Designing a nanobody against an HxlR-type helix-turn-helix protein

The target, an HTH hxlR-type domain-containing protein from Bacteroidota, poses a problem of mixed chemistry. Across the helices and loops of this site, nonpolar side chains lie among serines and charged groups, so a binder must cover greasy surface without stranding polar atoms that would otherwise bond to water. Every structure and outcome here was computed, and none of the binders was made or tested.

Target sequence: MKKEFRSGCPISSALDVVGDKWSLLIIRDMLIKHKKTFKEISDSDEKIAPSILSARLKLLESYKLLSKTKIPENKKENIYLLTEKGIRLTPIIVEFSLWGDTNMREFNKIKDIEGLNSDKSYIIQSVEDSYNAMVLNFQ

Starting nanobody: QVQLAESGGGLVQPGGSLRLSCSASGGDFNKYGMGWYRQAPGKQRELVASILVFGKVTTNYADSVKGRFTISRDNVEKRVYLEMNNLKPEDTAVYYCNAPGPSGSYWGQGTQVTVSS

This is the structural model for those sequences.
């Protein structure tokens, strides 16, 4: 079950879990777009293949970054929700977006980022509070 | 620091429409995600709609209001709107505007929406 980590370095350990091309995009869509089902998460601009998405969701669940559950109204679909540990990736998502916006425009047509400025703590709080409020709707 | 004031509530017949408005002052409006919540008697406050400005404007809705309600914001006038169409008796509640702040969330006083024939 547990993947053997490359070293005891915290940066390396984090990358061993979320350092692929897909995991942080899955977390992004859950945090920001409130995607909760396999179908919703699979519907992304980056077009993740279903087999890759399935494997990534299982891996992220195994490291307790998200959990799956069923609700009485829809027992045929899994509802994926981030754990507190998963939500703590919010600052990393924000920093990736800011870095990409600043440094990748010469290589790619980057969408404008509205509302981003020097106060990252408010952006992070807004994302986390919106996500947590949505989660309360299922409890 | 941030001061929120809701308006636009009232009594409406089923199938009717209302537009809620929330004005914000005293803070940096452009830094906040904003949301509309509602609380019916005897129930917990629940998220109705949120609008987040990060990378792009992203809106989210409770399943019970999708297709009927629309959230929008006006950063120049520092207002957030909730357009409510095809209202149902179960939409009856006090509606609150919300913004996060450094020491916790800011809430308005609420505006009553009553859907009754």
């Amino acid at each position: 079950m547990k993947k053997e980590f490359r070293s005891g370095c915290p940066i390396s350990s984090a990358l061993d879990v979320v350092g692929d091309k897909w995991s942080l995009l899955i977390i992004r869509d859950m945090l920001i777009k409130h995607k909760k089902t396999f179908k919703e998460i699979s519907d992304s601009d980056e077009k993740i293949a279903p087999s890759i998405l399935s494997a990534r969701l299982k891996l992220l669940e195994s490291y307790k970054l998200l959990s799956k559950t069923k609700i009485p109204e829809n027992k045929k679909e899994n509802i994926y929700l981030l754990t507190e540990k998963g939500i703590r990736l919010t600052p990393i998502i924000v920093e990736f977006s800011l870095w990409g916006d600043t440094n990748m425009r010469e290589f790619n047509k980057i969408k404008d980022i509205e509302g981003l400025n020097s106060d990252k703590s408010y952006i992070i709080q807004s994302v986390e509070d919106s996500y947590n409020a949505m989660v309360l709707n299922f409890q | 620091q941030v001061q929120l004031a809701e308006s636009g509530g009232g009594l409406v017949q089923p199938g009717g429409s209302l537009r809620l408005s929330c004005s914000a002052s005293g803070g940096d409006f452009n830094k906040y995600g904003m949301g509309w919540y509602r609380q019916a008697p005897g129930k917990q406050r629940e998220l109705v709609a949120s609008i987040l400005v990060f990378g792009k404007v992203t809106t989210n809705y409770a399943d019970s209001v999708k297709g009927r309600f629309t959230i929008s914001r006006d950063n120049v006038e520092k207002r957030v709107y909730l357009e409510m169409n095809n209202l149902k008796p179960e939409d009856t509640a006090v509606y609150y505007c919300n913004a996060p702040g450094p020491s916790g969330s800011y809430w308005g006083q609420g505006t009553q929406v009553t859907v009754s024939s």

Residues are numbered sequentially along each chain, without an antibody numbering scheme. All changes were made in the nanobody, each trial building on the running best and being compared with it.

Trial 1. L52->T altered a CDR2 leucine that lay against the target's I32, S126 and V127. Predicted binding was reduced, and the variant could not be placed reliably on the target. Threonine is shorter and more polar, so it probably covered the two nonpolar target residues less well.

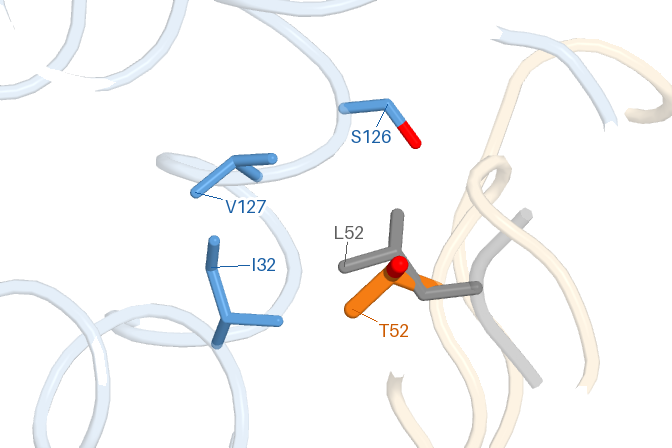
L52->T beside the target's I32, S126 and V127, with the old side chain gray, the new one orange and target residues blue. Only one of the repeated predictions is pictured each time, with dashes for its possible hydrogen bonds; a bond that most other predictions lack is treated as absent in the text.

Trial 2. S50->L replaced a CDR2 serine that was hydrogen-bonded to the target's S130. The change was predicted to weaken binding, and no dependable pose emerged. Leucine has no hydroxyl to make that bond, and its bulk may also have crowded the site.

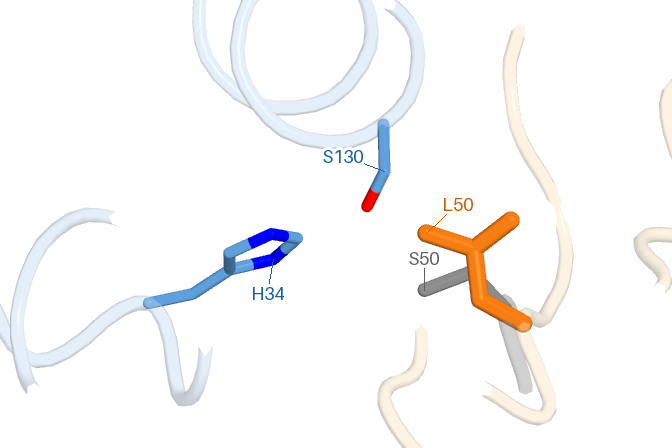
S50->L near the target's H34 and S130.

Trial 3. G33->R in CDR1 came with G101->S and G104->T in CDR3. The backbones of G33 and G101 had hydrogen-bonded to the target's S126 and Q125, respectively, while G104 only grazed Q125. Predicted binding was weaker, with the complex left uncertain. An arginine may be hard to fit where the backbone approaches so closely, but no single change can be blamed.

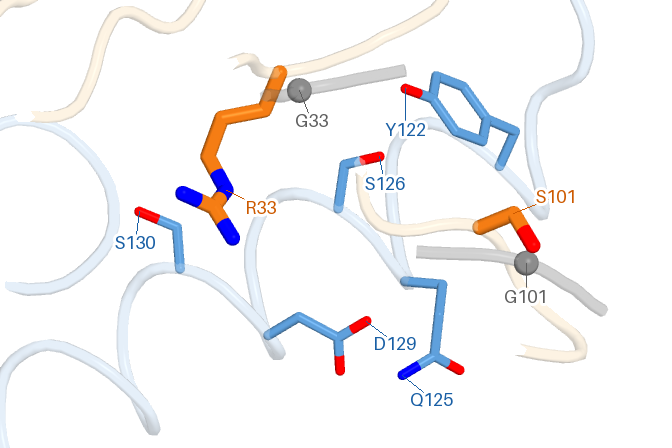
G33->R and G101->S with the target's Y122, Q125, S126, D129 and S130.

Trial 4. G33->S, L52->G and F54->Y were combined. G33 had bonded to the target's S126, L52 had covered I32, S126 and V127, and F54 in CDR2 had nestled among the target's I32, V94, S97, L116 and I123. The set was predicted to be deleterious and gave no trustworthy pose. Removing the leucine side chain and bringing a hydroxyl into largely nonpolar surroundings were both plausible costs.

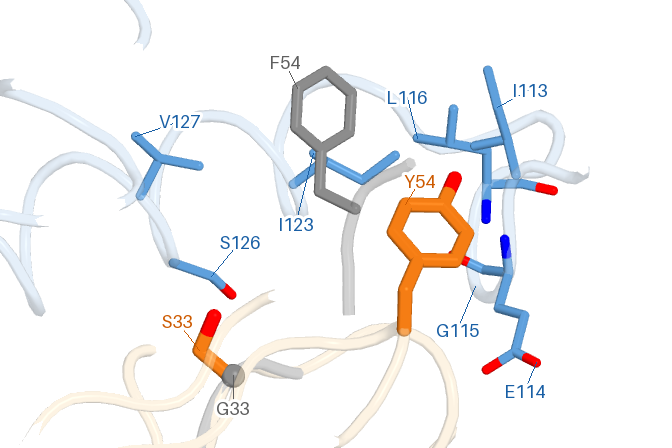
F54->Y and G33->S laid onto the earlier design's pose, with the target's I113 to L116, I123, S126 and V127.

Trial 5. Y32->R, T58->F and S105->N spanned all three CDRs. The nanobody's Y32 had rested on the target's Y122, T58 had met I32 and K33, and S105 had brushed D129. Together they reduced predicted binding, and the variant's position was unresolved. Losing an aromatic contact or adding bulk at 58 could have been responsible, though the trial did not separate the effects.

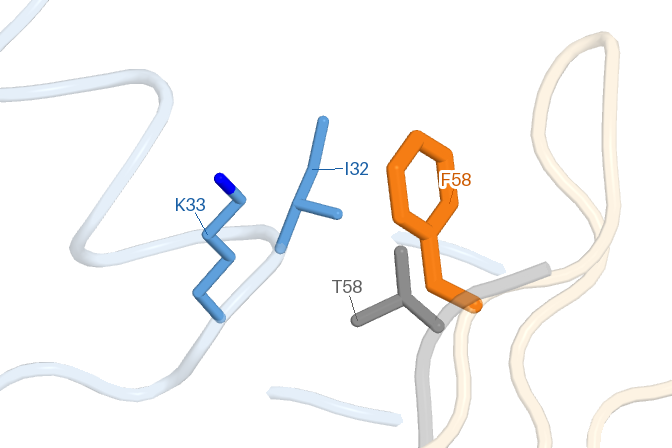
T58->F beside the target's I32 and K33.

Trial 6. S50->R, L52->E and G55->S all fell in CDR2. S50 had bonded to the target's S130, L52 had lain against I32, S126 and V127, and G55 had skimmed the target loop at D112, I113, E114 and L116. Predicted binding was weaker, without a reliable pose. Burying new charges is costly, which may explain the result of this combination.

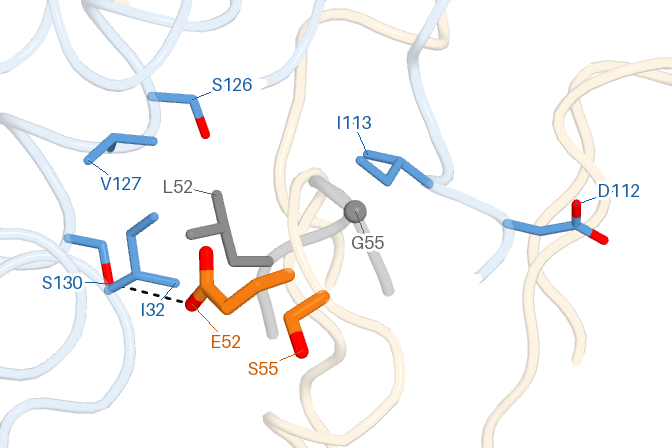
L52->E and G55->S with the target's I32, D112, I113, S126, V127 and S130.

Trial 7. G33->A, S50->P and G101->P altered residues that had hydrogen-bonded to the target's S126, S130 and Q125, respectively. The trio was predicted to weaken binding and yielded no convincing complex. Proline restricts the backbone and lacks an amide hydrogen, so either proline might have disturbed the local shape or bonding.

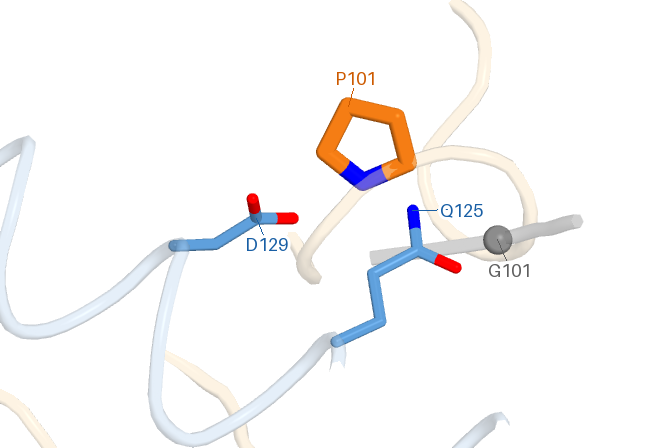
G101->P laid onto the earlier design's pose, near the target's Q125 and D129.

Trial 8. V53->M, G55->V and K56->G reworked the CDR2 tip. V53 had touched the target's E114, G55 had skimmed the loop around it, and K56 had sat near the target's like-charged K33 and K111. Predicted binding improved, and all three changes entered the running best. M53 kept the E114 contact, V55 lightly met S97 and I113, and G56 grazed I113 and E114. Relief of charge repulsion was a plausible reason, although the lysine's removal was never tried alone.

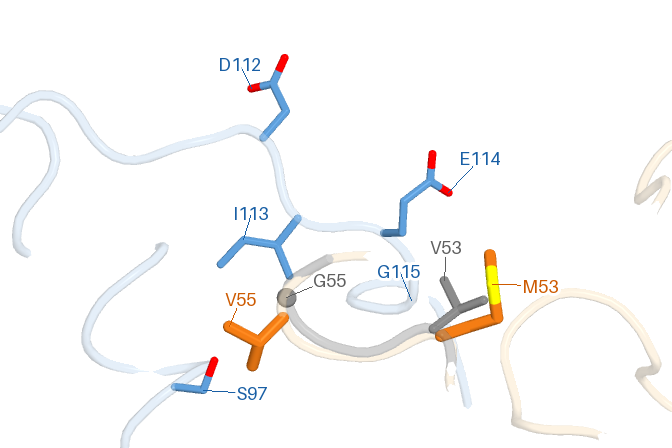
G55->V and V53->M beside the target's S97 and D112 to G115.

Trial 9. S105->L replaced a CDR3 serine that, in the running best, now hydrogen-bonded to the target's D129. Predicted binding was much weaker, and the variant could not be positioned with confidence. Leucine probably took away the carboxylate's partner while hindering its access to water.

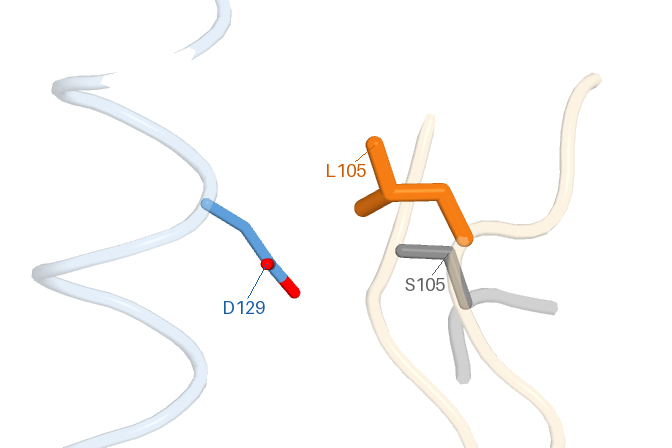
S105->L next to the target's D129.

Trial 10. S50->T added a methyl group to the residue bonded to the target's S130. This was predicted to strengthen binding and was carried forward. T50 retained the hydrogen bond and also fitted closely against S130. In CDR1, N30 gained a hydrogen bond to the target's S126, and Y32 both contacted and bonded to D119. Unlike leucine in trial 2, threonine kept the hydroxyl, which likely let it add packing without sacrificing polar pairing.

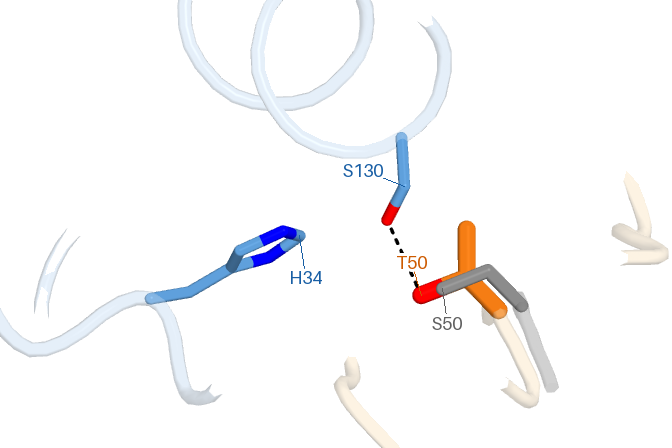
S50->T near the target's H34 and S130.

Trial 11. F54->N exchanged a ring that lay among the target's V94, S97, G115 and I123, at a position whose backbone bonded to that of E114. The change was predicted to be strongly deleterious, and no credible pose remained. A small polar amide presumably could not fill the largely nonpolar pocket.

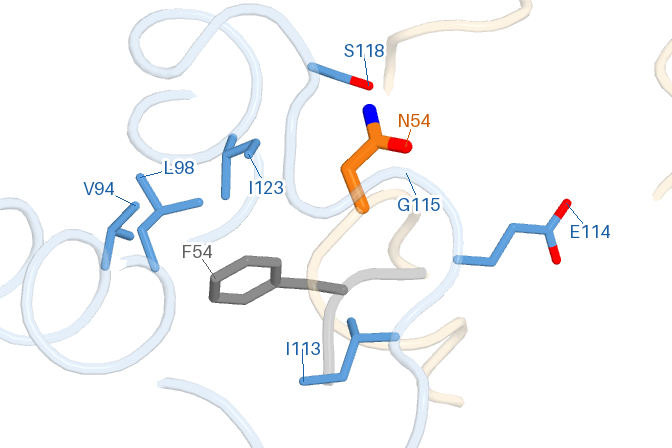
F54->N amid the target's V94, L98, I113, E114, G115, S118 and I123.

Trial 12. G101->N put a side chain on a CDR3 residue that by then only brushed the target's Q125. Predicted binding was stronger, so N101 joined the running best. It made only light contact with Y122 and Q125, while the neighbouring nanobody residue P102 gained contact with the target's S121. A small shift of the loop may have helped, but the contacts did not fully explain the gain.

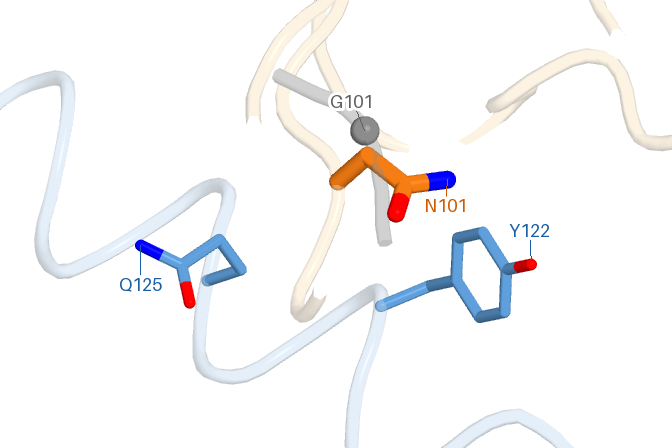
G101->N beside the target's Y122 and Q125.

Trial 13. T50->R, F54->I and P102->V were made together. T50 had bonded to the target's S130, F54 had occupied the pocket lined by V94, S97, I113 and I123, and P102 had rested on S121 and Y122. Predicted binding fell sharply, leaving the pose in doubt. Loss of the hydroxyl, the flat ring or proline's rigidity could each have contributed.

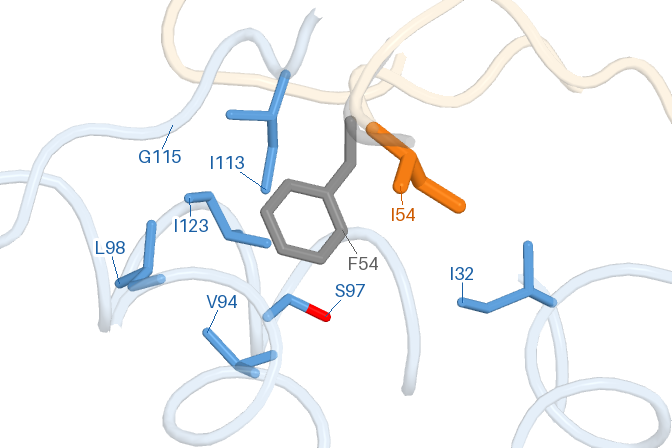
F54->I laid onto the earlier design's pose, among the target's I32, V94, S97, L98, I113, G115 and I123.

Trial 14. F54->W was combined with N101->T and P102->D. F54 had filled its pocket and bonded through its backbone to the target's E114, N101 had grazed Y122 and Q125, and P102 had met S121 and Y122. The set was predicted to weaken binding greatly. W54 reached the target's I32, I93 and V127 but lacked the E114 bond, T101 lay against Y122, and D102 sat near the like-charged D119. Despite some new contacts elsewhere, the bonds from N30 to the target's S126 and from Y32 to D119 vanished. Repulsion or displacement by the larger ring may have outweighed the extra packing.

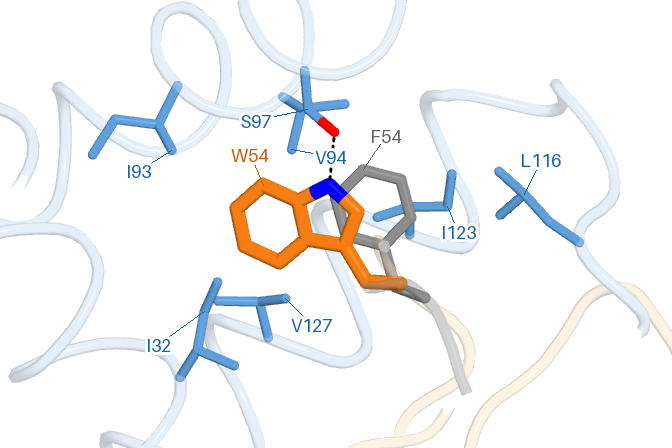
F54->W among the target's I32, I93, V94, S97, L116, I123 and V127.

Trial 15. T58->Y enlarged the CDR2 residue lying against the target's I32 and K33. Predicted binding was greatly reduced. Y58 touched the same residues, and new contacts appeared elsewhere, including a bond from the nanobody's Y32 to the backbone of the target's G115. However, T50 lost its bond to the target's S130, and framework L47 lost its M134 contact and its backbone bond to N137. The ring probably nudged the nanobody out of register, a reading also consistent with the phenylalanine in trial 5.

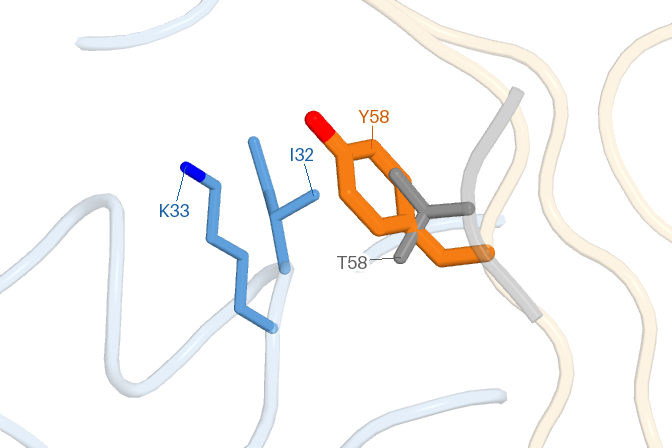
T58->Y beside the target's I32 and K33.

The overall best came from trial 12 and carried S50->T, V53->M, G55->V, K56->G and G101->N. Its predicted binding was much stronger than that of the starting nanobody, and its interface was modelled with confidence.

Final nanobody: QVQLAESGGGLVQPGGSLRLSCSASGGDFNKYGMGWYRQAPGKQRELVATILMFVGVTTNYADSVKGRFTISRDNVEKRVYLEMNNLKPEDTAVYYCNAPNPSGSYWGQGTQVTVSS

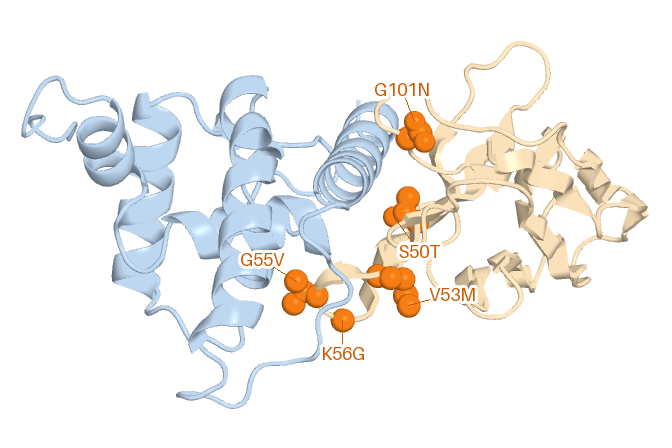
The final complex, with the target pale blue, the nanobody pale orange and side chains that differ from the start shown as orange spheres.

For this target, the predictions favor a nonpolar CDR2 core: phenylalanine at 54 among the target's V94, S97, I113 and I123, and leucine at 52 against I32 and V127. They favor small hydroxyl-bearing residues around it, with threonine at 50 and serine at 105 bonding to the target's S130 and D129, a compact threonine at 58, and asparagine over glycine at 101. In the final model, the nanobody's D28, N30, Y32, P100 and P102 held the target helix around Y122 and S126, while framework Y37, L47 and N60 extended the interface, though none of these was changed alone. The predictions argue against shorter, polar side chains at 52 or 54, leucine at 50 or 105, and an aromatic ring at 58. More tentatively, since the evidence came from combined changes, they disfavor positive charge at 56 near the target's lysines and negative charge at 102 near its D119.